Designing a minibinder against an ImmA/IrrE family metallo-endopeptidase

The target is an ImmA/IrrE family metallo-endopeptidase from Levilactobacillus brevis, and the binder is a helical protein of 92 residues.

Target sequence: MKIPNRIDILGVMYTIKFENNPKVIGEPDGSVWGYTNYESASIILRKGLKKQQREKTLVHEVMHALLHEMGQFEYCADEELICTLETGIYQILKDNEL

Starting binder: NEEKARLKRVAEKIVARVERILSGEEEYNPGRPYALASQVLVVIDLSSRILGMNSLRELEELLAEAEEKGGSRQEKLEAIKEFLQRVIDRLQ

Computed backbone of the complex, before any changes:
């Protein structure tokens, strides 16, 4: 999967950026694999993730952004749900060559 | 009013998670997609828009206080919990 520089999520253009050690407020232990900034409409991914991990992380953050833009804030904040969606959606994309 | 009820439920759920991490009932590994920050960012966004809070600044100040105490995971988790409780208190 080629990762675009921008993605249109329900009419909101999210910018996809890469950082060496992404750090985000609310994380007590330092850097993360990725996060979604709703105020700036950006998705940050860690540089150096292996291809599969990078692609899964992108799906994960896109699910946060999608649910946020749908107004489904309880689901958006449900990390267990997001991880479940990531797993299922990534398998569908990978095994069907999408 | 429905927006405030949703924000309260979201914030309460995250407080419960932080409490499980602090008590050792939940093992926390920040190197996974299960980052606590992903949930906290939702509350920062919603509390700023719904309640007019300067939520980012409030959390930054609480985390700065945690750094003064030594900046341990426990102290940062307590700061995050305090921020979430302030959001909940404003929704009563």
């Amino acid at each position: 999967m080629k990762i675009p520089n921008r993605i249109d999520i329900l009419g909101v253009m999210y910018t996809i950026k890469f950082e060496n050690n992404p750090k985000v407020i609310g994380e007590p232990d330092g850097s993360v694999w990725g996060y979604t900034n709703y105020e700036s409409a950006s998705i940050i991914l860690r540089k150096g993730l292996k291809k599969q991990q990078r692609e899964k992380t992108l799906v994960h953050e896109v699910m946060h952004a999608l649910l946020h833009e749908m107004g489904q804030f309880e689901y958006c904040a449900d990390e267990e749900l997001i991880c479940t969606l990531e797993t299922g959606i990534y398998q569908i994309l990978k095994d069907n060559e999408l | 009013n429905e927006e405030k009820a949703r924000l309260k439920r979201v914030a309460e759920k995250i407080v419960a998670r932080v409490e499980r991490i602090l008590s050792g009932e939940e093992e926390y590994n920040p190197g996974r997609p299960y980052a606590l920050a992903s949930q906290v960012l939702v509350v920062i966004d919603l509390s700023s828009r719904i309640l007019g809070m300067n939520s980012l600044r409030e959390l930054e100040e609480l985390l700065a206080e945690a750094e003064e105490k030594g900046g341990s995971r426990q102290e940062k988790l307590e700061a995050i919990k305090e921020f979430l409780q302030r959001v909940i208190d404003r929704l009563q």

The target's site includes a loop from V24 to D29, a strand and loop region around Y35 and Y38, the helical histidines H60, H64 and H68, and a largely acidic helical stretch from F73 to C83. All structures and effects on binding here come from computation, with no experiment behind them.

Names such as Y38 always denote target residues, while binder residues go by position. Each variant is compared with the incumbent, the best design so far.

1. Would S to H at position 38, with L to W at 77, raise or lower predicted binding? Lower it, most likely. The serine in helix 2 rests against H64, whereas histidine adds hydrogen bonds to G34, H60, E61 and E79. Tryptophan in helix 4 extends its contact from P28 to D29. The extra contacts do not explain the loss, though crowding might.

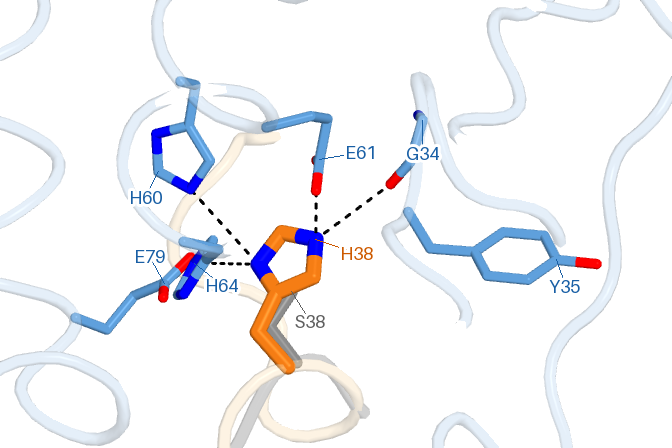
S to H at position 38 near target H60, E61, H64 and E79, with the old side chain gray, the new one orange and target residues blue. The close-ups each come from a single predicted structure, whose polar contacts are dashed; only those that persist from model to model count as bonds in the text.

2. What do A to S at position 35 and S to A at 38 do to predicted affinity? They have no discernible effect. Loop position 35 only grazes E27, V32 and E79 either way, and alanine at 38 still meets H64. Small side chains seem tolerated at both.

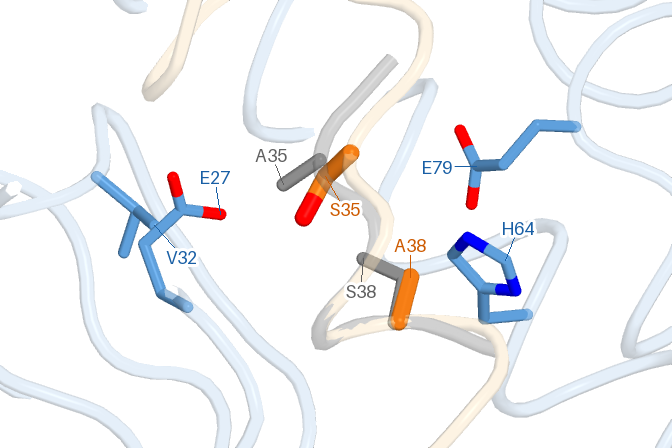
A to S at position 35 and S to A at 38, with target E27, V32, H64 and E79.

3. Is binding expected to rise after P to G at position 30 and L to E at 56? Yes, in the model it rises. Loop proline leans on D29, while glycine makes a backbone hydrogen bond to it, perhaps helped by greater flexibility. In helix 3, glutamate gives up leucine's contact with I25 and sits near the like-charged E39, which hardly explains a gain. Both replacements enter the new incumbent.

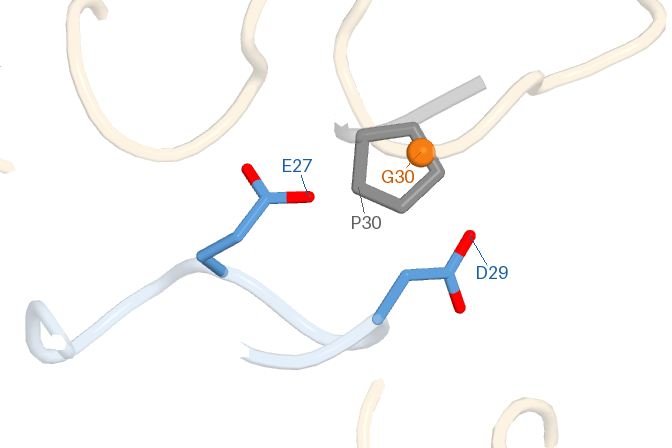
P to G at position 30, with target E27 and D29.

4. How do L to S at position 36 and D to S at 45 affect the bound state? It is predicted to be greatly destabilised. Both sit in helix 2, where leucine covers P28, and aspartate lies against Y38 and hydrogen-bonds to H68. The serines lose these contacts, probably because they are too short.

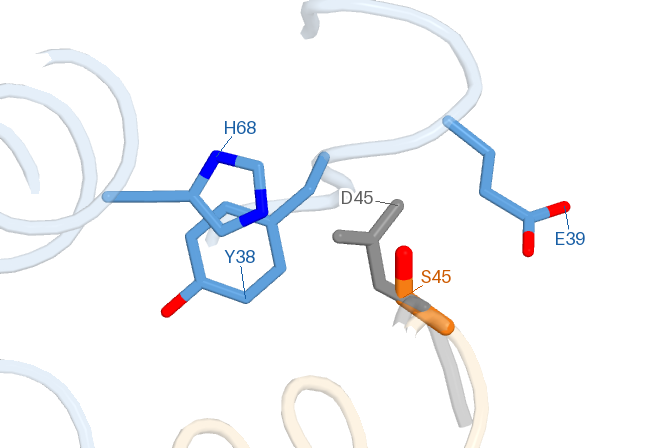
D to S at position 45, with target Y38, E39 and H68.

5. Should we prioritize A to H at position 35, with L to N at 41? No, predicted binding falls. Histidine touches V32 but loses alanine's backbone hydrogen bond to E79. In helix 2, asparagine trades leucine's packing against V24 and Y35 for contact with Y38 and a hydrogen bond to the T36 backbone, plausibly a poor exchange for hydrophobic burial.

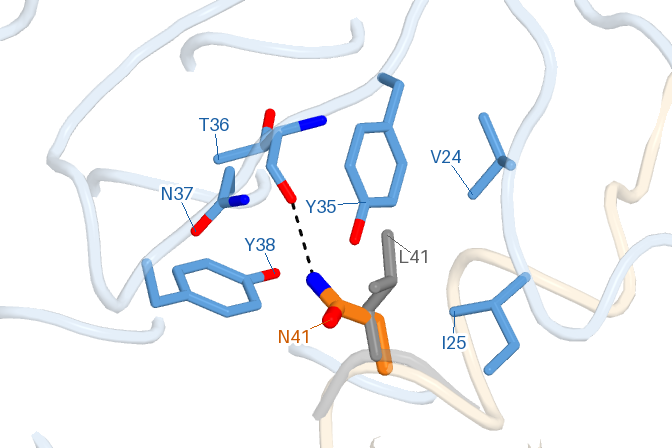
L to N at position 41, with target V24, Y35, T36 and Y38.

6. Which way would Y to K at position 34 and V to S at 42 move predicted binding? Down, most likely. The loop tyrosine spans E79, E80 and C83, but lysine reaches only E79, despite its complementary charge. Valine in helix 2 nestles among Y38, C76 and A77, and serine retains only Y38. Both replacements shrink the contact surface.

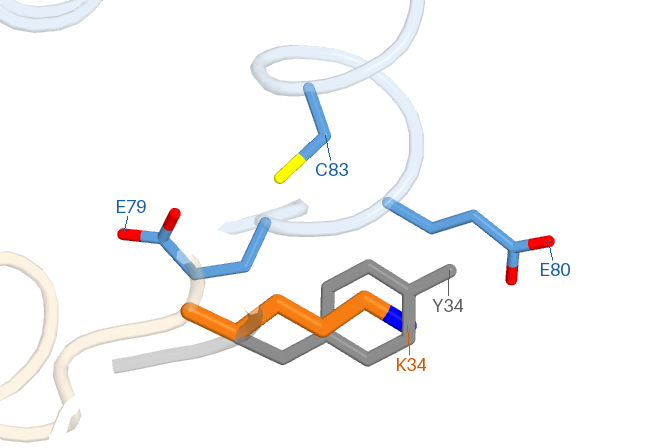
Y to K at position 34, with target E79, E80 and C83.

7. What happens to computed affinity with V to K at position 10 and D to N at 45? It decreases sharply. In the incumbent, valine in helix 1 touches E74, and aspartate engages Y38 and H68. The variant cannot be placed reliably on the target, so its contacts offer no explanation.

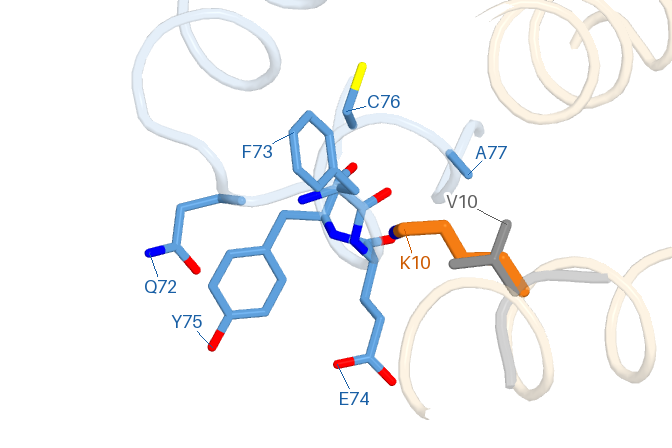
V to K at position 10 near target F73, E74 and A77, with the variant laid onto the earlier design's pose.

8. Is binding expected to rise after S to R at position 38 and D to Q at 45? No, the computed binding falls steeply. Arginine reaches beyond serine's H64 contact to hydrogen-bond with G34 and H60 and form a salt bridge with E61. Glutamine keeps Y38 but loses H68. Crowding at 38 or loss of the carboxylate at 45 could be responsible.

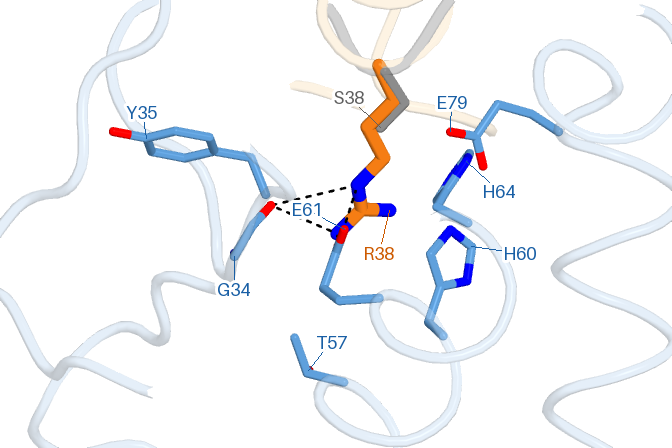
S to R at position 38, with target G34, H60, E61, H64 and E79.

9. What becomes of the bound state with R to H at position 32 and S to N at 38? The model has it destabilised. Loop histidine keeps arginine's contact with W33 and adds V32. Asparagine keeps H64 and hydrogen-bonds to E79, while the backbone at 35 loses its bond to that glutamate. Even modest growth at 38 may disturb its neighbours.

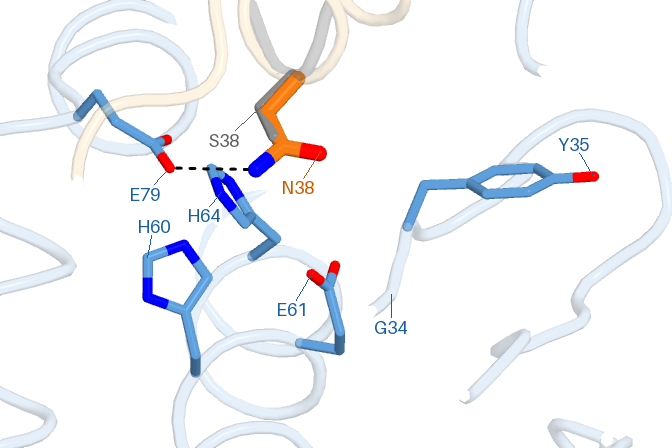
S to N at position 38, with target H60, E61, H64 and E79.

10. Are R to E at position 6 and K to L at 13 worth prioritizing? Not particularly, as predicted binding is about unchanged. Arginine contacts G71, F73 and E74, while glutamate hydrogen-bonds to the backbone of the latter two, close to E74's negative charge. Leucine forfeits lysine's salt bridge with D78. These helix 1 positive charges appear dispensable, unless the effects cancel.

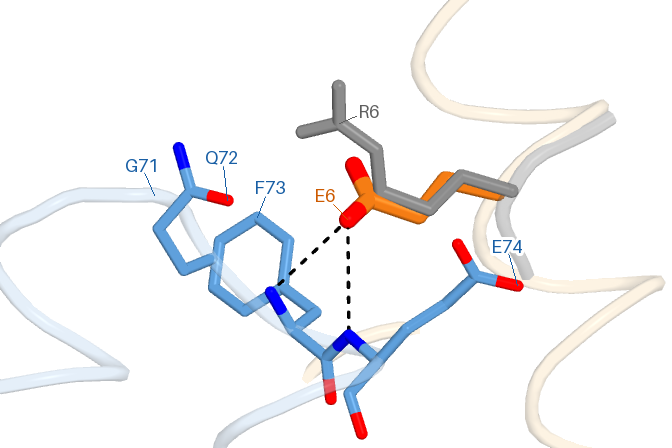
R to E at position 6, with target G71, F73 and E74.

11. Would R to W at position 9, with L to F at 36, raise or lower predicted binding? Lower it, most likely. In helix 1, tryptophan touches E74 without arginine's salt bridge, although position 6 picks one up. Phenylalanine only brushes P28, which leucine covers, suggesting that shape matters there as well as hydrophobicity.

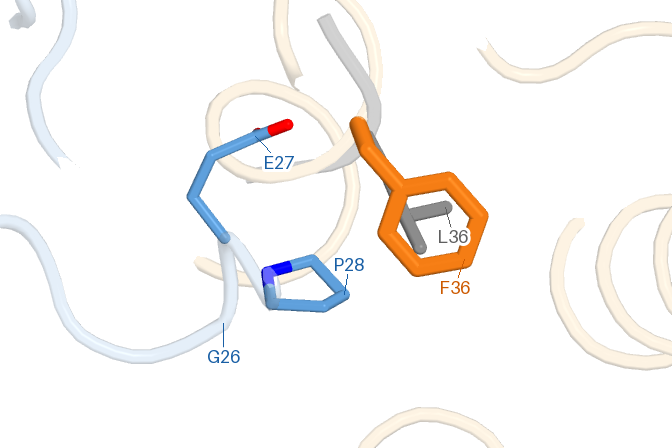
L to F at position 36, with target G26, E27 and P28.

12. How does modelled affinity respond to E to N at position 60 and I to F at 80? It decreases. In helix 3, the shorter asparagine largely withdraws from I25. In helix 4, isoleucine meets G26, whereas phenylalanine spreads from I25 to P28. Contacts elsewhere shift, so the ring may be altering how the binder sits.

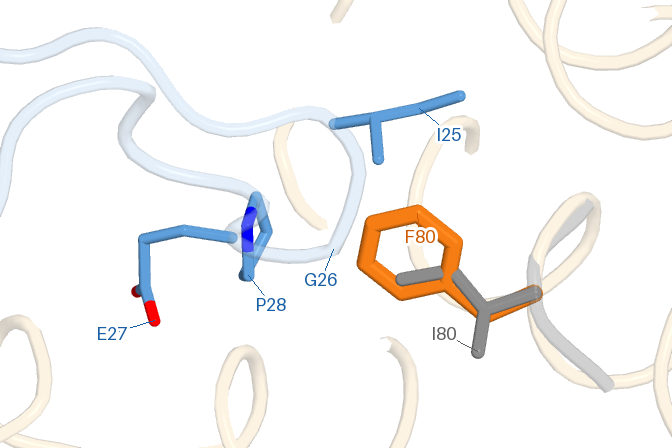
I to F at position 80, with target I25, G26, E27 and P28.

13. Does predicted binding rise after Q to D at position 39 and K to H at 76? No, it falls a long way. Glutamine in helix 2 hydrogen-bonds to the A77 backbone and lies against E79. Aspartate loses that bond and brings negative charge beside E79. Histidine in helix 4 keeps lysine's contact with P28, making position 39 the likelier cause.

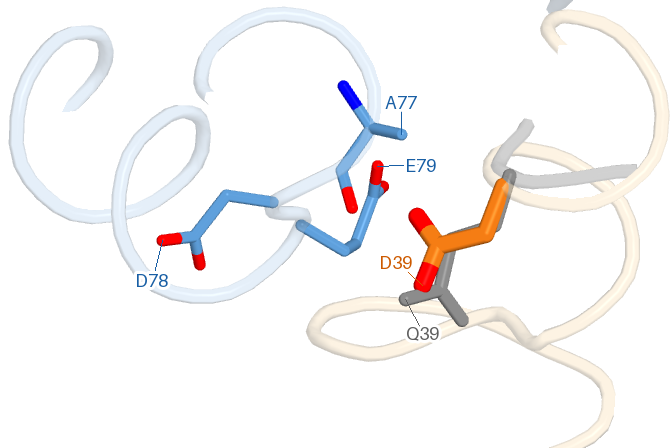
Q to D at position 39, with target A77, D78 and E79.

14. How do L to V at position 36 and V to A at 42 affect the bound state? It is destabilised, according to the prediction. Valine at 36 scarcely reaches P28, and alanine at 42 keeps A77 but loses Y38 and C76. Both remain nonpolar, so lost volume is a plausible cause.

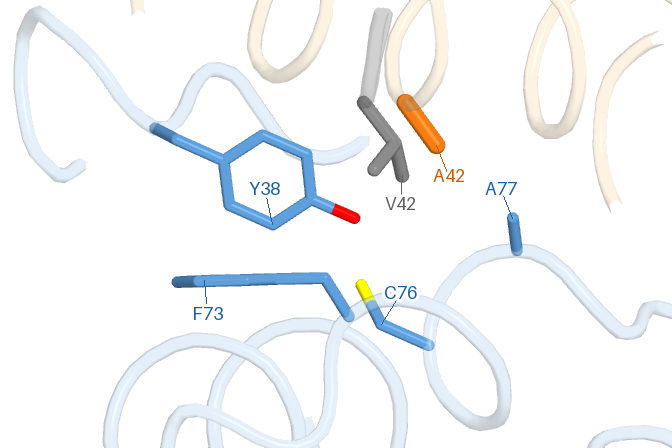
V to A at position 42, with target Y38, F73, C76 and A77.

15. Should we prioritize A to S at position 35, with L to V at 46? Yes, predicted binding rises. Position 35 swaps a backbone hydrogen bond to E79 for a hydrogen bond to E27. Valine in helix 2 keeps leucine's contact with F73, and positions 7 and 10 now reach that ring too, perhaps because there is more room. The same serine brings no gain in variant 2, so context or the valine may matter. Both replacements join the incumbent.

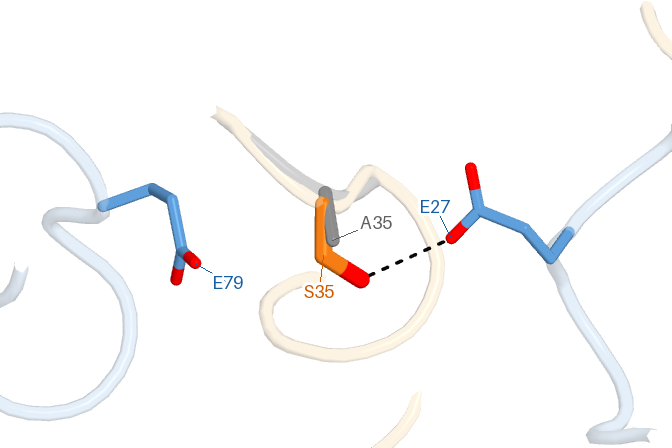
A to S at position 35, with target E27 and E79.

16. Would R to W at position 6 and S to H at 38 raise or lower computed binding? Most likely lower it, and by a lot. Tryptophan meets F73 and E74 as arginine does, but positions 7 and 10 lose F73. Histidine exchanges serine's hydrogen bond to H64 for bonds to G34, E61 and E79. Bulk at either position may displace better contacts.

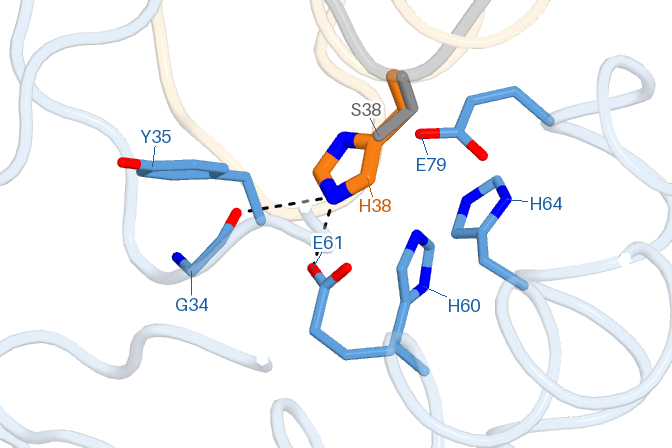
S to H at position 38, with target G34, H60, E61, H64 and E79.

17. What do Y to K at position 28 and V to W at 46 do to predicted affinity? It decreases. The loop tyrosine lies along E27, P28 and D29 and hydrogen-bonds to E27, while lysine finds no lasting partner. Tryptophan adds H68 and G71 to valine's F73 contact. Positions 31 and 35 also lose their bonds to E27, so a loosened hold on that loop may outweigh the added surface.

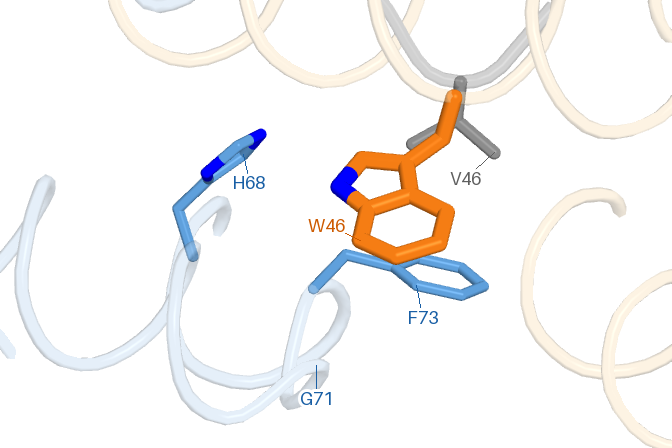
V to W at position 46, with target H68, G71 and F73.

The best design is variant 15, carrying glycine at 30, serine at 35, valine at 46 and glutamate at 56. Its interface is modelled with confidence, and it is predicted to bind far better than the start.

Final binder: NEEKARLKRVAEKIVARVERILSGEEEYNGGRPYSLASQVLVVIDVSSRILGMNSERELEELLAEAEEKGGSRQEKLEAIKEFLQRVIDRLQ

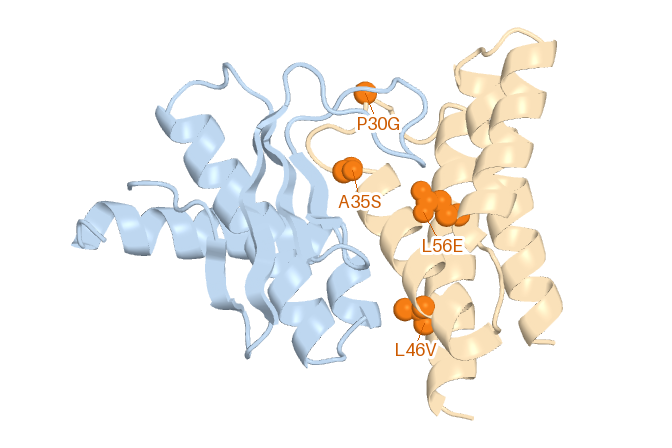
The final complex, with the target pale blue, the binder pale orange and side chains that differ from the start as orange spheres.

What does this target want? Replacements come in pairs, so preferences at single positions are inferences. Along the target's V24 to D29 loop, the predictions favor tyrosine at 28, serine at 35, leucine at 36 and isoleucine at 80, combining close packing with hydrogen bonds to E27.

Helix 2 carries much of the interface. In the models it does best with a small residue at 38 by H64, neutral glutamine at 39 by E79, hydrophobic leucine at 41 and valine at 42, and aspartate at 45 by Y38. Every variant lacking that aspartate fares far worse, although its H68 contact is absent from the final model. Nearby, the predictions favor tyrosine at 34 across E79, E80 and C83, compact valines at 10 and 46 around F73, and arginine at 9 paired with E74.

They disfavor enlarging position 38, shrinking 42, putting negative charge at 39 and exchanging either loop tyrosine for lysine. Larger side chains that add contacts repeatedly appear in variants with weaker predicted binding, so fit seems to matter more than reach.